Mutations in a nanobody modelled against a HicA family toxin

A glutamate on the C-terminal helix of the target, a bacterial HicA family toxin of a type II toxin-antitoxin system, sat against the CDR2 loop of the starting nanobody. All structures and binding outcomes described here were computed, and none was measured in an experiment.

Target sequence: MGDEYLLARMMRSKAGWGQADLERLYLSFGFDKREGGKHSVYVHPADPRQLRATVARHTSLPTGYVQTAIRLIRLLKEIQSESDP

Starting nanobody: EVQLLESGGGEVQPGGSLRLSCAASGFTFSEKSMSWYRQAPGKQREWVSIIGSGGTTNYAESVKGRFTISRDNAKNTLYLQMSSLRAEDTAVYYCARDRVLGRNRENFKIELYWGQGTLVTVKP

This is the structural model for those sequences.
């Protein structure tokens, strides 16, 4: 079960979050971390092609990174609801 | 039976636009995520975009900002609006129904149903 509380906090305010916060969020929803150069890469095994994000290694990130995480987690939930007979 | 029929392909100049359509039948369209894939000659089929049942979208990096996926659940139709087309976008484009089997981190399986494809040619 993902960290719904952290997700809700990010949805209320998208500023002030860093790579470590997004890592905690992604890992809590079942994403795997992959090694990257200047970025961390998070992929979800449900669809590694479509559920994939690259996050810069900074302690404070532009809000676009948070917006992407929220969108990917929404997409993940939509996909998982379809697979559950 | 699941049926997917793509249309709207054609020949276009670089920088041009095309709108692809996919007519779907044989399942409850509004409840399923839908995707576009493409396959260039001699290459493996690659994912282009997905739209979830709730309308959430995602795109391959190579098409972000240029392609827009959408759906019309009343018409059981999936769309791909392509703009700023480039020679590397030349491919047969396939409509696909994504079906994810499993919820946990272990051994997710993705079951895809494909259309026949529609050819998009961007002139050099």
């Amino acid at each position: 079960m993902g960290d719904e509380y952290l997700l809700a906090r990010m949805m209320r305010s998208k500023a002030g979050w860093g790579q470590a916060d997004l890592e905690r969020l992604y890992l809590s929803f079942g994403f795997d971390k992959r090694e990257g150069g200047k970025h961390s890469v998070y992929v979800h095994p449900a669809d590694p092609r479509q559920l994939r994000a690259t996050v810069a290694r900074h302690t404070s990130l532009p809000t676009g990174y948070v917006q992407t995480a929220i969108r990917l987690i929404r997409l993940l939930k939509e996909i998982q609801s379809e697979s559950d007979p | 039976e699941v049926q997917l029929l793509e249309s709207g392909g054609g020949e276009v100049q670089p920088g041009g636009s095309l709108r692809l359509s996919c007519a779907a039948s044989g399942f409850t369209f509004s409840e399923k995520s839908m995707s576009w894939y493409r396959q260039a000659p001699g290459k493996q089929r690659e994912w282009v975009s997905i739209i979830g049942s709730g309308g959430t979208t995602n795109y391959a990096e190579s098409v972000k900002g240029r392609f827009t996926i959408s759906r019309d659940n009343a018409k059981n139709t999936l769309y791909l609006q392509m703009s700023s087309l480039r020679a590397e976008d030349t491919a047969v484009y396939y409509c696909a129904r994504d079906r994810v089997l499993g919820r946990n981190r272990e051994n997710f399986k993705i079951e895809l149903y494909w259309g026949q494809g529609t050819l998009v040619t961007v002139k050099p």

Residues are numbered sequentially along each chain, not by an antibody scheme. The glutamate, target E78, formed hydrogen bonds with binder G54 and T56. Along the same stretch, target R71 bonded to binder T57 and N58, and target E82 to binder S33. Binder I50 and V100 lay against target L75 and I79, respectively, while framework W47 covered R49 and Q50 in a target loop.

The variant S53N+R103A scored above the starting nanobody and became the working design. In CDR2, S53 had only grazed target E78 and E82, whereas the longer N53 formed a hydrogen bond with target S81. In CDR3, A103 gave up the arginine's marginal contact with target Q80 and S83, and elsewhere binder I50 came off target L75. The new bond was a plausible source of the gain, but the mutations were not tested separately.

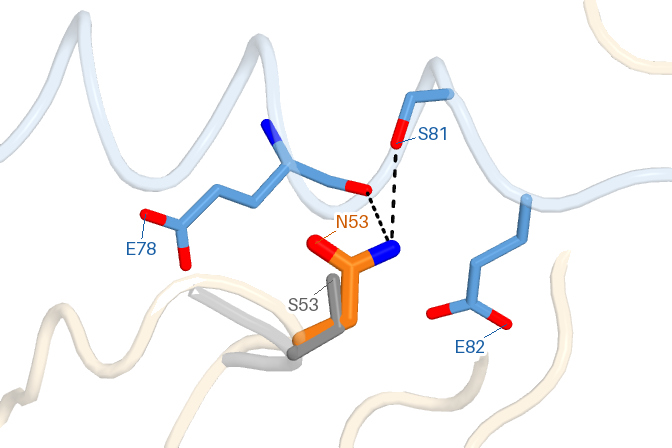
S53N with target E78, S81 and E82, showing the old side chain in gray, the new one in orange and target residues in blue. The close-ups each come from a single predicted structure, whose polar contacts are dashed; the text counts only contacts that most of the models share.

T57I, in CDR2, gave a predicted loss and was not kept. The backbone of T57 had bonded to target R71, which I57 scarcely reached. Binder R105 also lost its bond to the backbone of target G30, although binder W47 gained one to target Q50. Isoleucine offers the same backbone groups as threonine, so the effect was probably indirect.

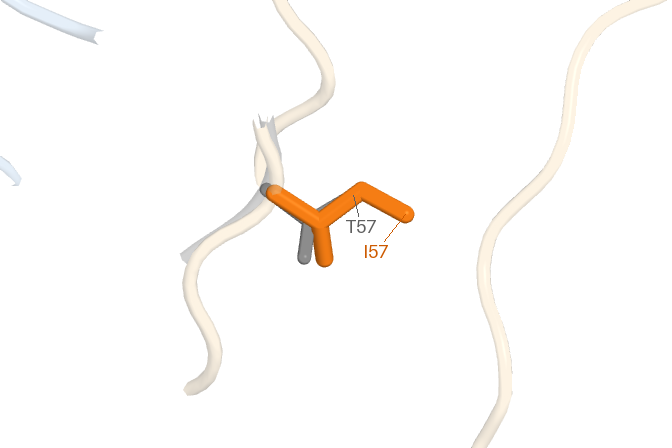
T57I, with no target residue near enough to be drawn.

With T56V+R105H, predicted affinity was lower than that of the working design. V56 in CDR2 kept the backbone bond to target E78 and still lay against target R74 and L75, but it lost contact with R71 and had no hydroxyl to offer E78. In CDR3, R105 had formed a salt bridge with target D32 and contacted G30 and P45, whereas H105 made no lasting contact. Either loss of polar contacts could have accounted for the result.

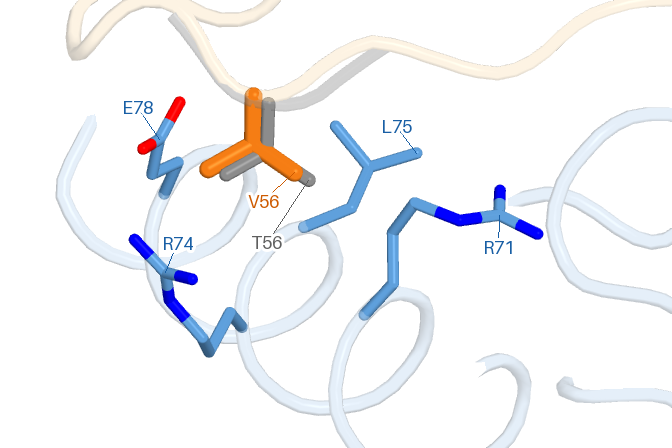
T56V with target R71, R74, L75 and E78.

S33W+N53R scored far below the working design. S33 in CDR1 had hydrogen bonded to target E82, and binder N53 to target S81. The variant could not be placed reliably on the toxin, so its contacts were unknown. The much larger side chains may have crowded the end of the helix, where small polar ones had fitted.

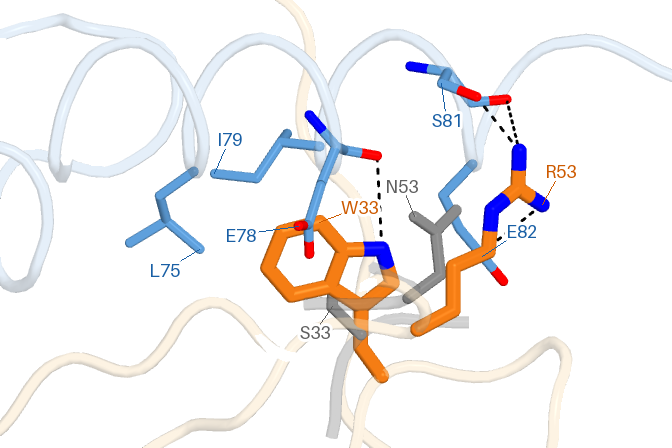
S33W+N53R with target L75, E78, I79, S81 and E82.

N53H+L101Y brought a predicted loss. H53 kept the bond to target S81 and added packing against E78 and a bond to its backbone, while neither leucine nor tyrosine at CDR3 position 101 engaged the target steadily. Elsewhere, binder Y37 lost a bond to target Q50 and binder I110 came away from target D47. The contacts at the mutated positions did not explain the outcome, though these more distant losses may have contributed.

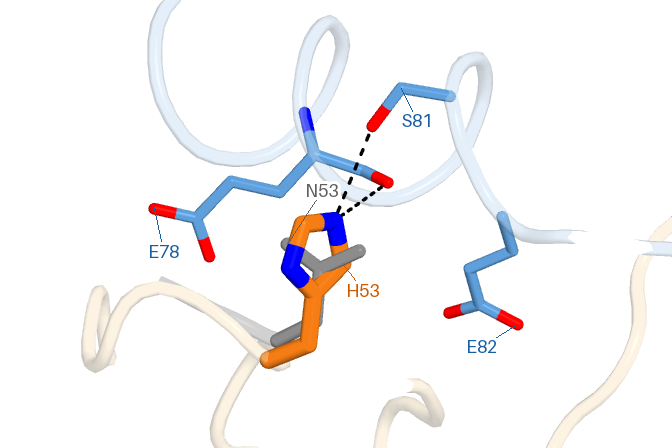
N53H with target E78, S81 and E82.

For T56W+F108L, predicted affinity was far lower, and no dependable model of the complex emerged. Binder T56 had nestled against target R71, R74 and L75 while bonding to E78, and F108 in CDR3 had covered target H44, P45 and A46. Tryptophan may have been too bulky for the first site, or leucine too small for the second.

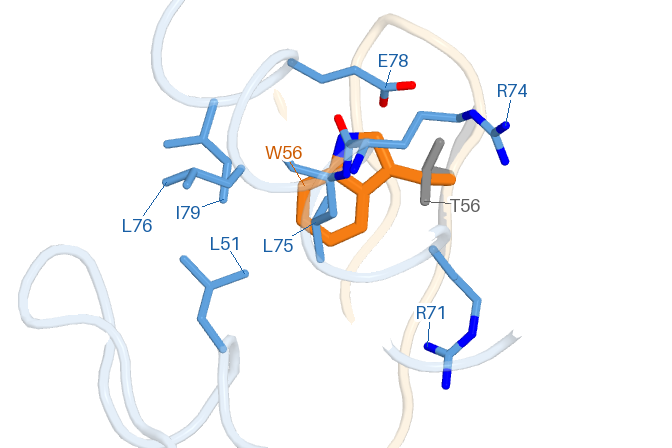
T56W, laid onto the earlier design's pose, with target L51, R71, R74, L75, L76, E78 and I79.

D98N, in CDR3, gave a predicted gain and was carried forward. D98 had bonded to target Q50 but held a negative charge close to target D47. The neutral N98 only brushed target I79, E82 and D84, which suggested that the benefit came from relieving repulsion near an acidic surface. Binder K32 gained a salt bridge with target D84, and binder I50 and N53 settled against target L75 and E78, respectively. The gain came even though binder G55 lost its backbone bond to target E78 and binder R105 lost its bonds to target G30 and D32.

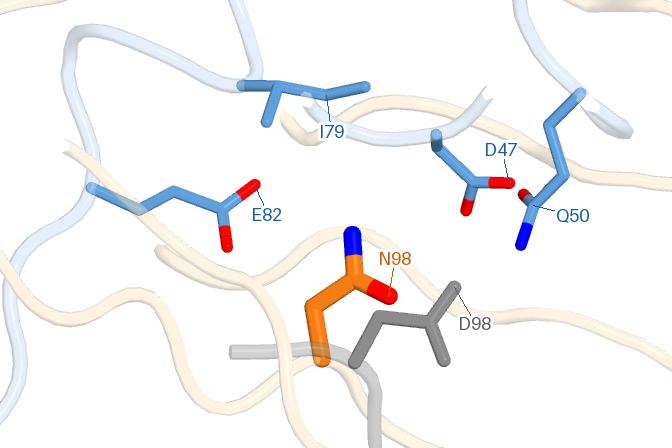
D98N with target D47, Q50, I79 and E82.

With T57I+L112Y, predicted affinity was higher, and both mutations entered the working design. L112 in CDR3 had made no stable contact, whereas Y112 hydrogen bonded to target D47 and Q50, a polar pair suited to a tyrosine hydroxyl. This time I57 retained the backbone bond to target R71, and binder N53 gained a bond to target E82. Since T57I alone had been unfavorable, L112Y was the likelier cause, although it was not tested alone and the background had changed.

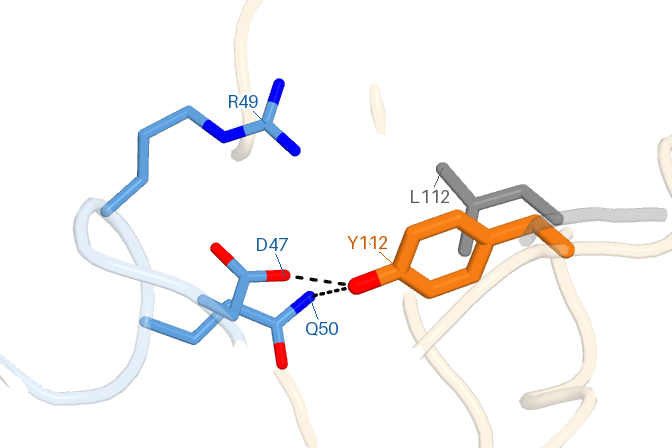
L112Y with target D47, R49 and Q50.

R97G produced a large predicted loss. R97 in CDR3 had formed a salt bridge with target D84, and the glycine variant had no well-defined position on the toxin. Removing a positive charge beside the acidic tail probably mattered, and glycine may also have loosened the base of the loop.

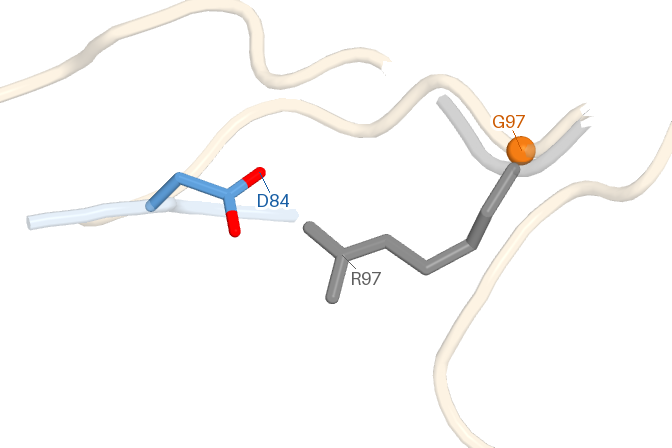
R97G, laid onto the earlier design's pose, with target D84.

E31S, in CDR1, scored about level with the working design and was not adopted. Glutamate and serine both lay at the edge of contact with target E82, and binder R105 picked up a contact with target M1. Removing a negative charge apparently mattered little this far out on the rim.

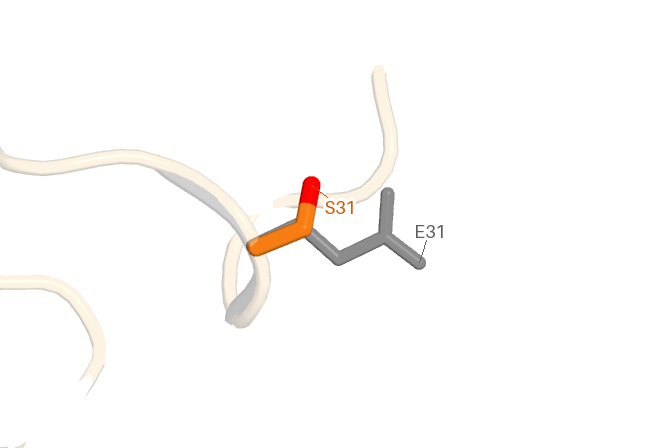
E31S, with no target residue near enough to be drawn.

The CDR2 pair G52H+T56S scored far below the working design, and its placement was too uncertain to assign contacts. G52 had lain just beside target L75 and E78, where there may have been no room for a histidine ring. Serine kept the hydroxyl of T56 but lacked the methyl group that presumably helped it fit against target R71, R74 and L75. The two effects could not be separated.

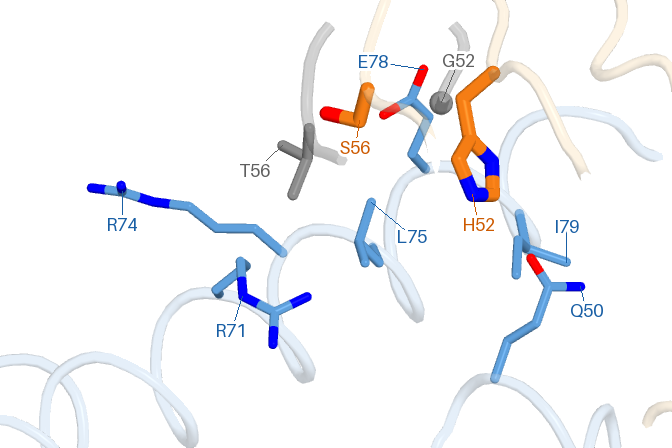
G52H+T56S with target Q50, R71, R74, L75, E78 and I79.

N53D+Y113F led to a large predicted loss. N53 had hydrogen bonded to target E78, S81 and E82, and D53 replaced those bonds with a negative charge near both glutamates. Binder K32 and V100 also lost their hold on target D84. Position 113 in CDR3 had no persistent contact with either side chain, so repulsion at position 53 was the more likely explanation, though it was not isolated.

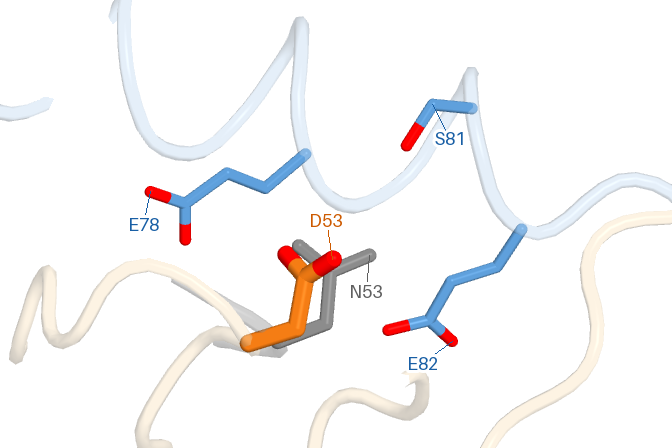
N53D with target E78, S81 and E82.

For I50G+N53S, both in CDR2, predicted affinity was much lower. Binder I50 had rested on target Q50, L75 and I79, whereas glycine retained only a faint contact with Q50. S53 bonded to target E82 but no longer to E78 or S81, and binder Y37 lost its bond to target Q50. Both the uncovered hydrophobic patch and the thinner hydrogen bond network may have contributed.

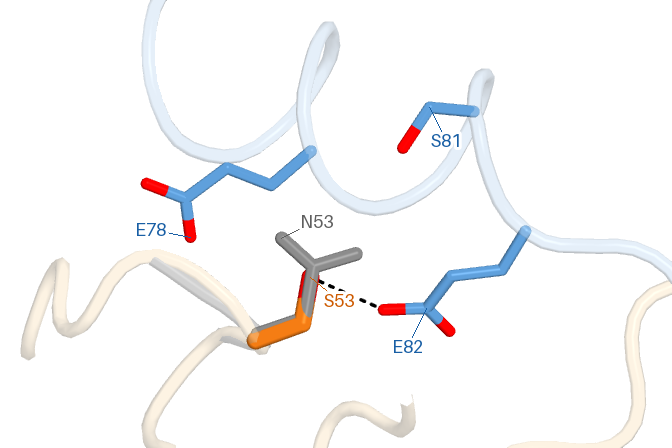
N53S with target E78, S81 and E82.

N53Q scored below the working design. Q53 still lay against target E78 and bonded to its backbone and to S81, but the bond to target E82 and the one from its own backbone to E78 were gone. Because the amide group was unchanged, the extra methylene probably made the side chain too long for the full network.

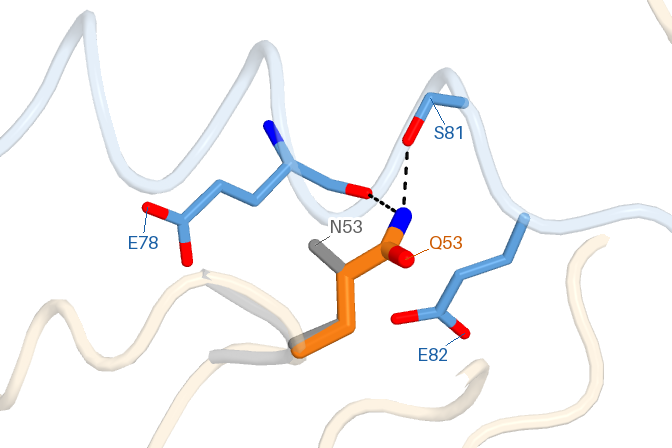
N53Q with target E78, S81 and E82.

I50L resulted in a predicted loss. Leucine kept contact with target Q50 and L75 but not I79. Binder Y37 lost its bond to target Q50, and binder T56 its backbone bond to target E78. New contacts from binder W47 to target Q50 and from binder N58 to target L75 evidently did not compensate. The two side chains are isomers, so branching appeared to matter as well as hydrophobicity.

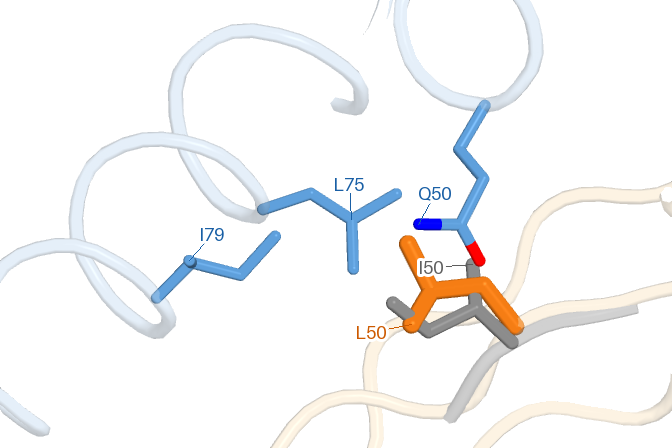
I50L with target Q50, L75 and I79.

With V100F, in CDR3, predicted affinity was lower. V100 had rested against target E82 while its backbone hydrogen bonded to target D84. F100 contacted target I79 and E82 but lost the bonds to D84, and binder N53 lost its bond to E82. The larger ring may have pushed the loop backbone away from the target's tail.

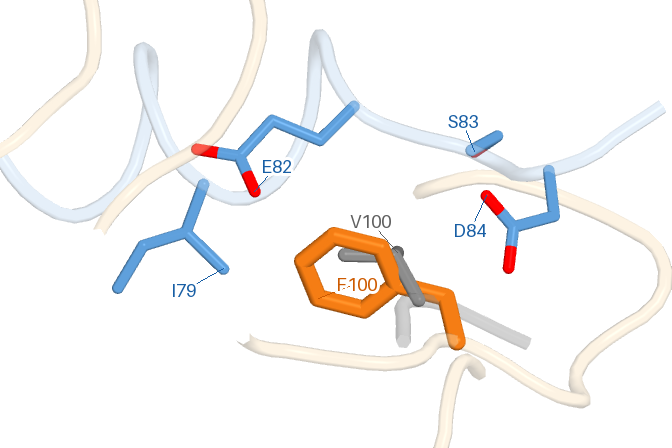
V100F with target I79, E82, S83 and D84.

The best design overall carried S53N+T57I+D98N+R103A+L112Y. It scored far above the starting nanobody, and its interface was predicted with confidence.

Final sequence: EVQLLESGGGEVQPGGSLRLSCAASGFTFSEKSMSWYRQAPGKQREWVSIIGNGGTINYAESVKGRFTISRDNAKNTLYLQMSSLRAEDTAVYYCARNRVLGANRENFKIEYYWGQGTLVTVKP

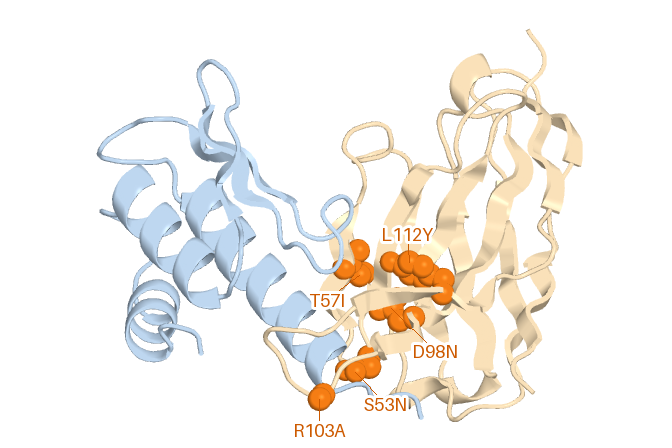
The whole final complex, with the target in pale blue, the binder in pale orange and the side chains that differ from the start as orange spheres.

Taken together, the predictions favored a binder that met the toxin's acidic helix end and tail with compact, neutral hydrogen bonding groups and positive charges. Binder S33, N53 and T56 served target E78, S81 and E82, with asparagine preferred over glutamine at position 53. Binder K32 and R97 paired with target D84, and valine at position 100 let the backbone bond there too. On the hydrophobic face of the helix, isoleucine was favored at binder position 50, where it reached both target L75 and I79. At the neighboring target loop, the aromatic binder F108 covered H44 and A46, and binder Y112 bonded to D47 and Q50, with a neutral residue preferred at binder position 98.

The predictions disfavored a negative charge at binder position 98 and probably at 53, removal of R97, leucine at 50 and phenylalanine at 100. T57I was tolerated alongside L112Y but showed no benefit of its own. Variants with bulky residues at binder positions 33, 52 or 56, or with glycine at 50, fared very poorly, although each carried a second mutation, so these are cautions and not isolated effects.